# Shaping a Helical Minibinder for Mini-Ribonuclease 3

The target is Mini-ribonuclease 3 from a Thermoanaerobacterales bacterium: MEEKDPITFVRDTAETLLGDFKRDTNDDNILKEISPLVLAYIGDCVYELFVRTFLVFDKRRKVNEIHDEAVKLVNSGAQAAIIHAIEPQLSEREREVVIKGRNTKSNLPKNTSPMEYRYSTGFEALIGYHYLMGEHDRLNEIFHIILNELDSIEGDIFK

The starting design is a 64-residue minibinder: DSDDDDDEIERLKRFIRRKMRMAIKALEEYAEANGPKDQEEALEEFQKLLRPVSRAVERLRRAQ

Here is the predicted structure of the unmutated complex.
Amino acid sequence: MEEKDPITFVRDTAETLLGDFKRDTNDDNILKEISPLVLAYIGDCVYELFVRTFLVFDKRRKVNEIHDEAVKLVNSGAQAAIIHAIEPQLSEREREVVIKGRNTKSNLPKNTSPMEYRYSTGFEALIGYHYLMGEHDRLNEIFHIILNELDSIEGDIFK
Amino acid sequence: DSDDDDDEIERLKRFIRRKMRMAIKALEEYAEANGPKDQEEALEEFQKLLRPVSRAVERLRRAQ
């Protein structure tokens, strides 16, 4: 019986979600045809699922601890900080996706900085982009980069 | 017709979100499980809930 590794489980989850569909188109079709708001909406769901999956398998946690830690990682401020930290490791194509998400108009949540919200939308668009493109390996690479940067930014998130 | 497409996009977005939220609850069941059998059942439910999402994602892409 194999031990559950958080990163492997997250990768397997993405593959399960993507199923059998394959795309022969490059990033250009996604950027031209799919609304950045749709990308961000899906990316929000995917990122939250990855975060909670990681927290369940990273170490023993009670459900309320999973919730409390997840909120620290999925709020718009955290996402904005993450995208700023990982930006040097993004490709030109990925930066274009982030910019498209940042520039998209949407309703501002109460008590959220407009710039913070725009950056968080760009972050979510990036996640949704790779998910919808079926780019499982790159999505998992980005998640590893995020986890490494969260350890640097938030300190003891992984104790 | 763009109005019909917008309705389908919204419905697919909500379906995907709902399934992912239900899958998160299955992860919580895994975290509370009292043994390998109950853990396995929770993970099977998690995967079952996510399986229809891929078709919904494909339809969402085509509805654009």
């Amino acid at each position: 019986m194999e031990e559950k590794d958080p990163i492997t489980f997250v990768r397997d989850t993405a593959e399960t979600l993507l199923g059998d569909f394959k795309r022969d188109t490059n990033d250009d079709n996604i950027l031209k045809e799919i609304s950045p708001l749709v990308l961000a909406y899906i990316g929000d769901c995917v990122y939250e699922l990855f975060v909670r999956t990681f927290l369940v398998f990273d170490k023993r946690r009670k459900v309320n601890e999973i919730h409390d830690e997840a909120v620290k990682l999925v709020n718009s401020g955290a996402q904005a900080a993450i995208i700023h930290a990982i930006e040097p490791q993004l490709s030109e194509r990925e930066r274009e996706v982030v910019i498209k998400g940042r520039n998209t108009k949407s309703n501002l949540p109460k008590n959220t900085s407009p710039m913070e919200y725009r950056y968080s939308t760009g972050f979510e668009a990036l996640i949704g982009y790779h998910y919808l493109m079926g780019e499982h390996d790159r999505l998992n690479e980005i998640f590893h980069i995020i986890l490494n940067e969260l350890d640097s930014i938030e300190g003891d998130i992984f104790k | 017709d763009s109005d019909d497409d917008d309705d389908e996009i919204e419905r697919l977005k909500r379906f995907i979100r709902r399934k992912m939220r239900m899958a998160i609850k299955a992860l919580e069941e895994y975290a509370e499980a009292n043994g390998p059998k109950d853990q396995e059942e929770a993970l099977e439910e998690f995967q079952k809930l996510l399986r229809p999402v891929s078709r919904a994602v494909e339809r969402l892409r085509r509805a654009q």

The binder lays two helices across a mostly helical site. Helix 1 runs from target Y41 and I42, past C45, V46 and L49, toward F57 and V63, with the charged D44, E48 and R52 alongside. Helix 2 covers target T13, L17, F21, Y131 and L132, ending near I34 and V38.

All complexes here are models, and all binding outcomes are predictions rather than measurements. Each candidate is built from, and compared with, the best design so far, called the reference.

## The far ends of the helices

The first candidate is E28I/A31I. In helix 1, E28 rests against target V63, while A31 just grazes target R61 and I66. Computed binding drops sharply, and the binder has no reliable placement. Two rigid, branched side chains may crowd this end of the interface, though their effects cannot be separated.

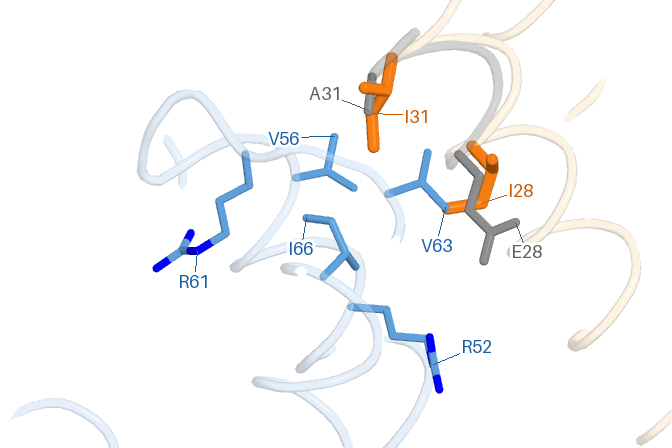
A31I and E28I near target R52, V56, R61, V63 and I66, with old side chains gray, new ones orange and target residues blue. Only one of the repeated predictions is pictured each time, with dashes for its possible hydrogen bonds; the text follows the consensus of the predictions, so the two can differ.

L50V/Q64V alters helix 2 and its tail. Binder L50 touches target L17 and L49, and Q64 meets target I34 while hydrogen bonding to the S35 backbone. Computed binding goes down. V50 trades target L49 for T16, V64 lies against target E33 and I34, and binder M20 loses target Y131. Valine's shorter reach and inability to form side-chain hydrogen bonds could both contribute.

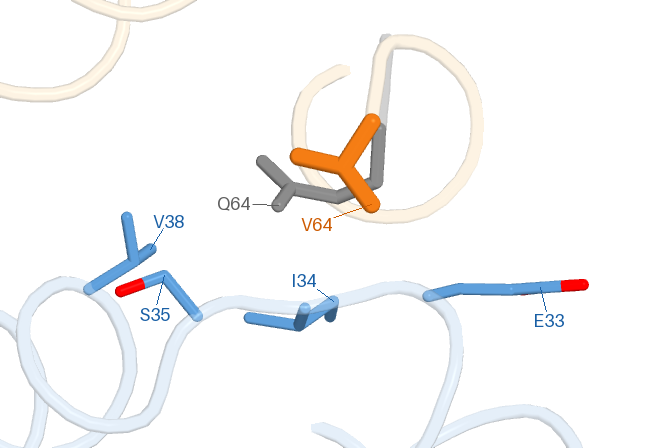
Q64V beside target E33, I34, S35 and V38.

## Around target Y41, V38 and Y131

R14K changes a helix 1 arginine that only brushes target Y41. Computed binding goes up, and this candidate becomes the reference. Lysine keeps the positive charge and the same glancing contact, so local interactions do not explain the gain. Elsewhere, binder M20, L43 and L50 pick up target L49, F57 and T16, respectively, suggesting a small shift in seating.

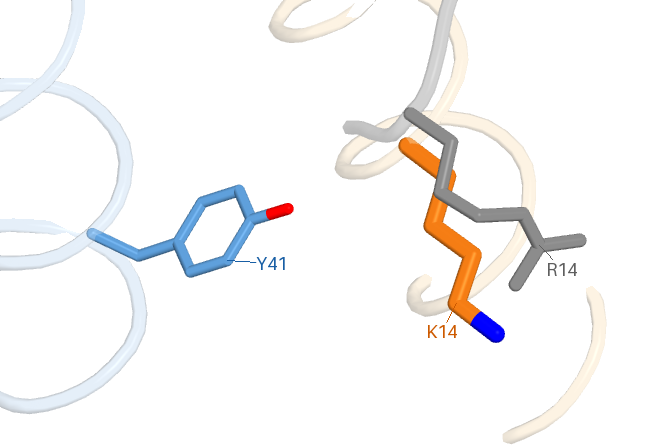
R14K next to target Y41.

Next comes I9M/F46P/V53I/L60M. Binder I9 and V53 make faint contact with target V38 and Y131, respectively. F46 leans on target L49, and L60 on target V38 and I42. Computed binding falls steeply, with no dependable complex to inspect. Proline is a natural suspect because it breaks a helix's backbone hydrogen bonding, but the other changes may matter as much.

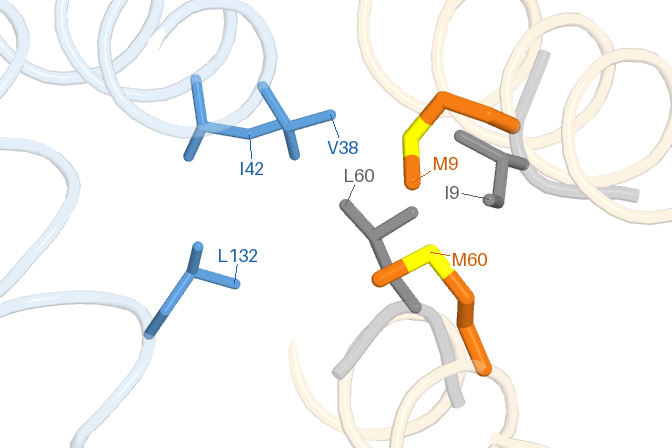
L60M and I9M, overlaid on the reference pose, with target V38, I42 and L132.

V53Y on its own puts an aromatic ring where a helix 2 valine skims target Y131. The result is a large drop in computed binding and an uncertain docking position. A light contact need not mean spare room, and tyrosine may simply be too big here.

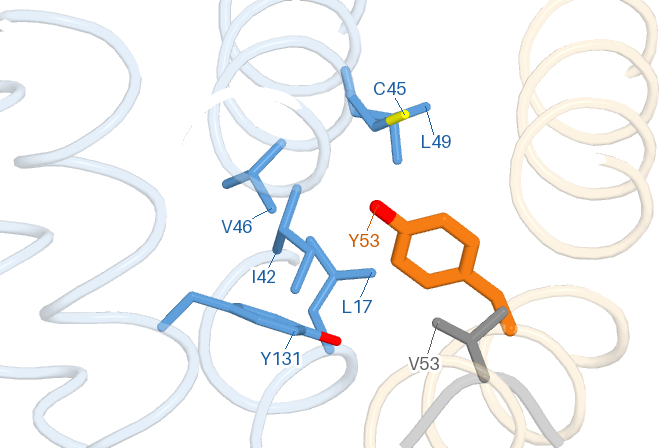
V53Y among target L17, I42, C45, V46, L49 and Y131.

## Along both binding faces

In I16R/E28W/E32W/F46Q, the outgoing I16 touches target I42, both glutamates touch target V63, and F46 touches target L49. Computed binding goes far down, and the model cannot settle on an arrangement. Plausibly, arginine and glutamine are too polar for those hydrophobic partners, or the tryptophans are too bulky.

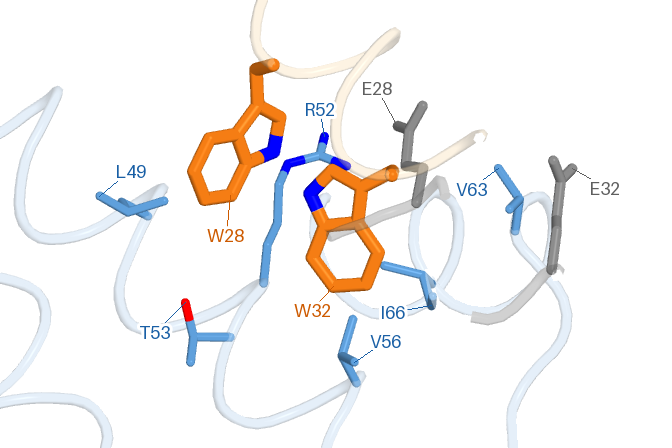
E32W and E28W, overlaid on the reference pose, near target R52, V56, V63 and I66.

L60M now appears alone, replacing the helix 2 leucine that spans target V38 and I42. Computed binding plunges. Methionine keeps V38 but loses I42. Binder I24 also loses target L49, and binder R61 its hydrogen bond to the target L132 backbone, although F46 gains target F9. Leucine's compact branch probably fits this patch better than a flexible, unbranched chain, so hydrophobicity alone seems insufficient.

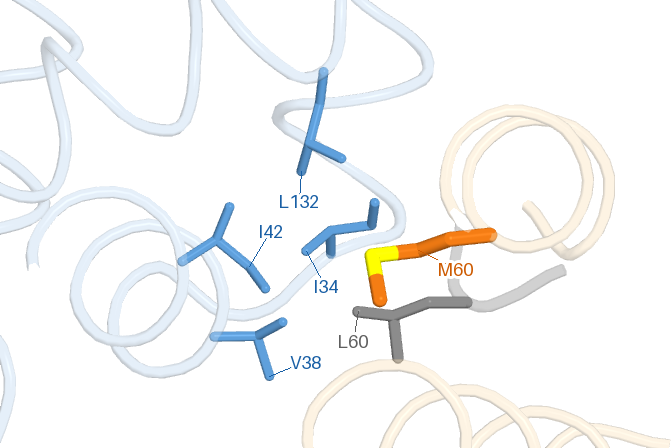
L60M with target I34, V38, I42 and L132.

K13M/I16V/F46R/E58F replaces the binder residues lying against target Y41, I42, L49 and F21, in that order. Computed binding is much lower, and no trustworthy pose emerges. A charge beside target L49 could be costly, as could a shorter side chain at 16, but neither is tested alone.

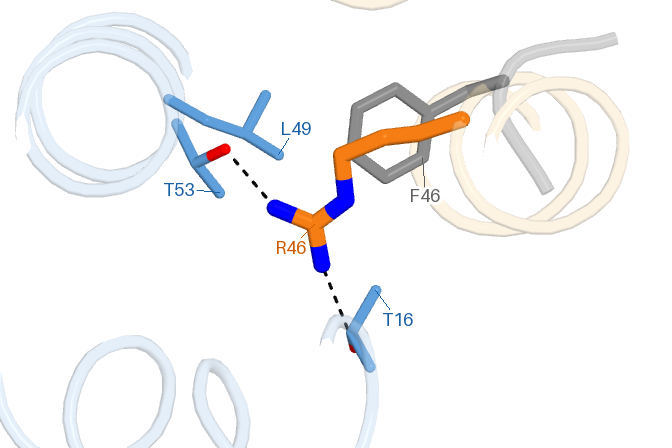
F46R near target T16, L49 and T53.

## The charged flanks

E28D/R61V shortens the acid beside target V63 and removes a helix 2 arginine. Binder R61 contacts target F21, I30 and the like-charged R23, and hydrogen bonds to the L132 backbone. Computed binding declines. D28 still reaches V63, while V61 sits against target I34 and L132 without the hydrogen bond. Helix 1 gains polar links to target Y41 and D44, but I16 loses target I42, and M20 loses target V46 and Y131. Those losses may outweigh relief from the charge repulsion.

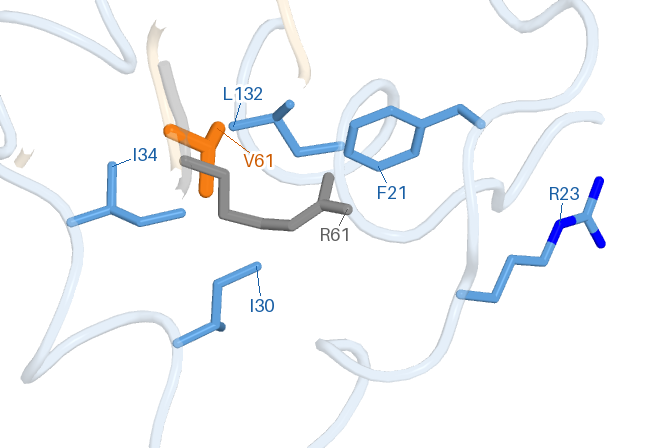
Binder R61V amid target F21, R23, I30, I34 and L132.

I9V/E28K trims an isoleucine at the fringe of target V38 and reverses the charge next to target V63. Computed binding goes down heavily, leaving the binder's position unresolved, and the R14K design remains the reference. Repulsion between K28 and nearby target R52 is one possible cause, though I9V cannot be excluded.

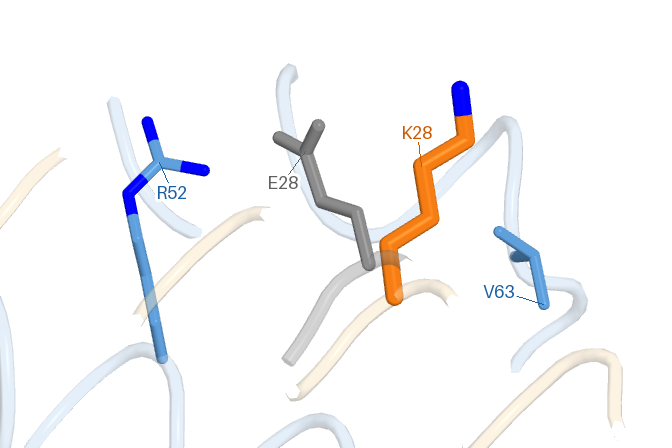
E28K beside target R52 and V63.

## The surface around target C45 and L49

M20F/I24Y places two rings in the middle of helix 1. M20 touches target C45, V46, L49 and Y131, and I24 touches target E48, L49 and R52. Computed binding rises, and both changes join the reference.

F20 keeps target C45, V46 and L49 and exchanges Y131 for L17. Y24 retains the isoleucine's partners and adds a hydrogen bond to the target C45 backbone. Salt bridges also form from binder R17 to target D44 and from E28 to target R52, while binder R61 lets go of target F21 and the L132 backbone. The rings likely cover this largely hydrophobic surface well, with tyrosine adding a polar anchor, but the credit belongs to the pair.

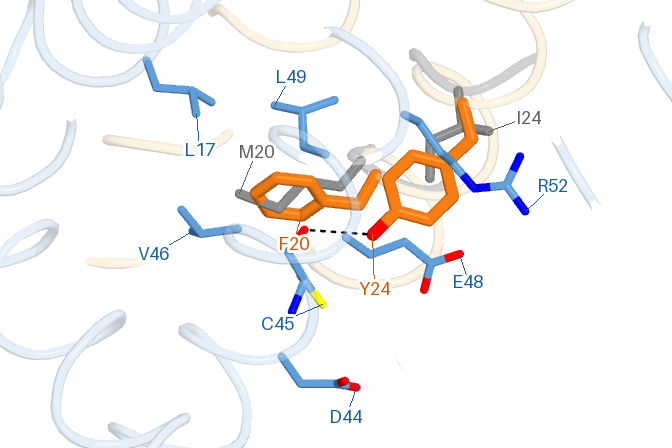
M20F and I24Y with target L17, C45, V46, E48, L49 and R52.

F20W/V57R/L60Y/R61Y involves both helices. F20 sits on the patch just described, V57 meets target I42, Y131 and L132, and L60 meets target V38. Binder R61 now touches target I34 and forms a salt bridge with E33. Computed binding tumbles, and the modeled complex is unreliable. Enlarging several closely fitted side chains at once may hold the helices off the surface.

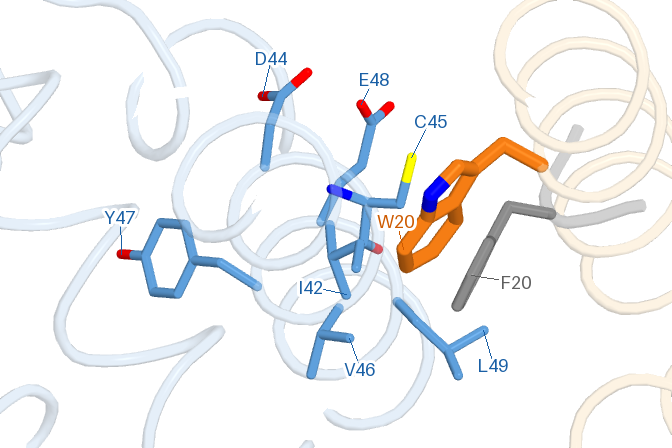
F20W, overlaid on the reference pose, near target I42, C45, V46 and L49.

## The patch at target I34, V38 and I42

R51V/L60R removes an arginine with no consistent target partner and introduces one where leucine contacts target V38. Computed binding goes down by a wide margin, with no clear bound position. L60R is the likelier culprit, since it brings charge to a hydrophobic spot where even methionine fares poorly.

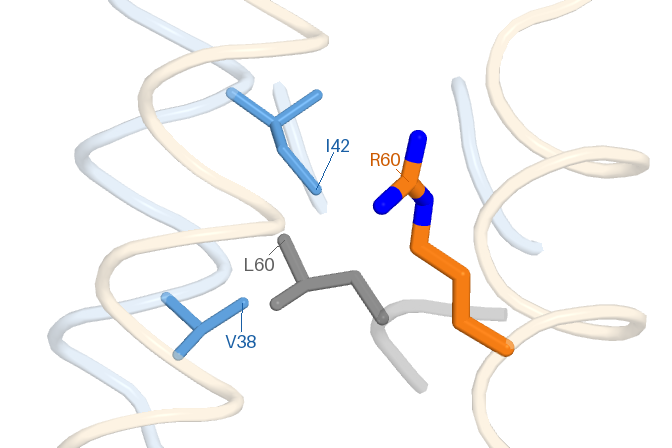
L60R, overlaid on the reference pose, beside target V38 and I42.

The next candidate is K13L/E28D/Q47R/R61L. K13 lies against target Y41, with a backbone hydrogen bond to it. E28 touches target V63 and pairs with R52, Q47 touches target T16, and binder R61 engages target E33 and I34. Computed binding goes up, and all four changes carry forward.

L13 keeps the Y41 interactions and extends to target V38 and I42. D28 stays on V63 and swaps its salt bridge for a hydrogen bond to target H67. R47 only grazes T16, and L61 keeps I34 but loses the E33 pairing. Broader hydrophobic coverage by L13 is an appealing explanation, though no change is isolated. E28D also appeared in a losing candidate, so its own contribution is unclear.

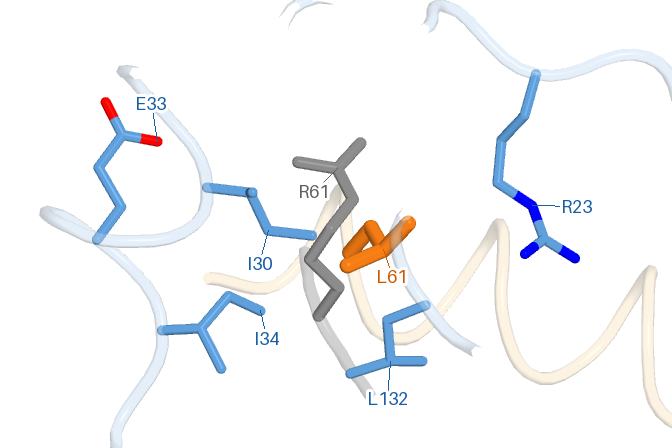
Binder R61L among target R23, I30, E33, I34 and L132.

## Target Y131 and the binder's periphery

V57A shrinks the helix 2 residue resting on target Y131 and L132. Computed binding holds about level, and the reference keeps valine. Alanine still touches Y131, suggesting that this position's contact with L132 contributes little.

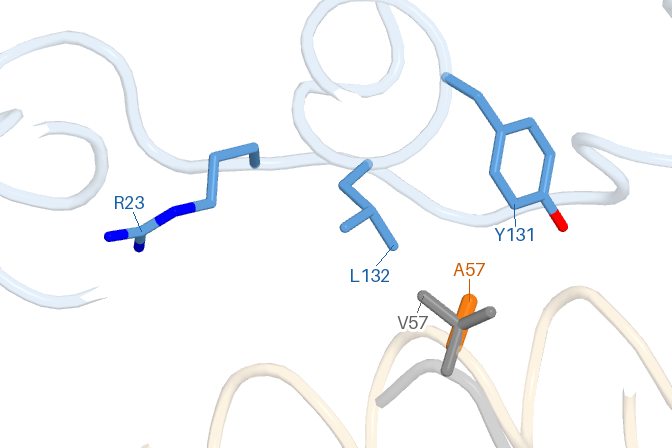
V57A near target R23, Y131 and L132.

D1N neutralizes a side chain in the binder's N-terminal loop that has no lasting contact with the target. Computed binding is essentially unchanged, and the change is not kept. Asparagine finds no stable partner either, which probably explains the indifference.

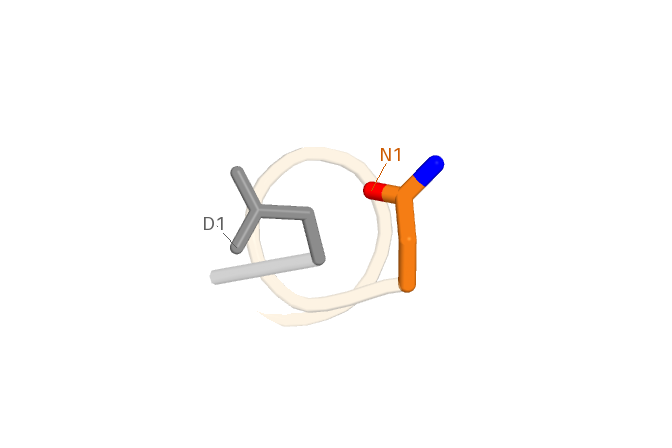
D1N, with no target residue close enough to draw.

## What this target wants

The best design carries K13L/R14K/M20F/I24Y/E28D/Q47R/R61L. Its computed binding is far above that of the start, and its interface is confidently predicted.

Its sequence is: DSDDDDDEIERLLKFIRRKFRMAYKALDEYAEANGPKDQEEALEEFRKLLRPVSRAVERLLRAQ

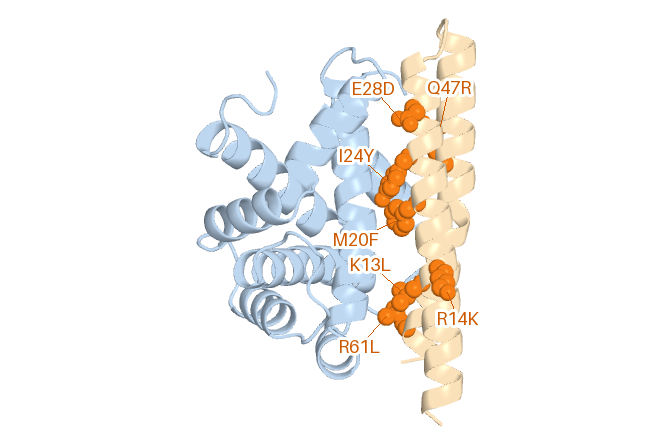
The final complex, with the target pale blue, the binder pale orange and side chains that differ from the start as orange spheres.

The predictions favor a hydrophobic stripe along binder helix 1. Leucine at 13 and isoleucine at 16 cover the target's V38, Y41 and I42 region, while phenylalanine at 20 and tyrosine at 24 cover the surface around C45 and L49. Polar interactions border the stripe: R17 pairs with target D44, Y24 bonds to the target C45 backbone, and an acid at 28 reaches target R52 or H67. Lysine is preferred to arginine at 14, for no obvious local reason.

On helix 2, the clearest predicted preference is leucine at 60, against target V38 and I42. The best design also retains the large hydrophobic F46 and L50 over target L49, and Q64 for its hydrogen bond to target S35, although these were only changed in combinations. Binder position 57 accepts valine or alanine, and 61 accommodates leucine beside target I34.

The models argue against tyrosine at 53 and methionine at 60. More tentatively, they discourage proline or polar residues at 46, charge at 16 or 60, removing the acid at 28, and piling extra bulk onto positions that already fit closely.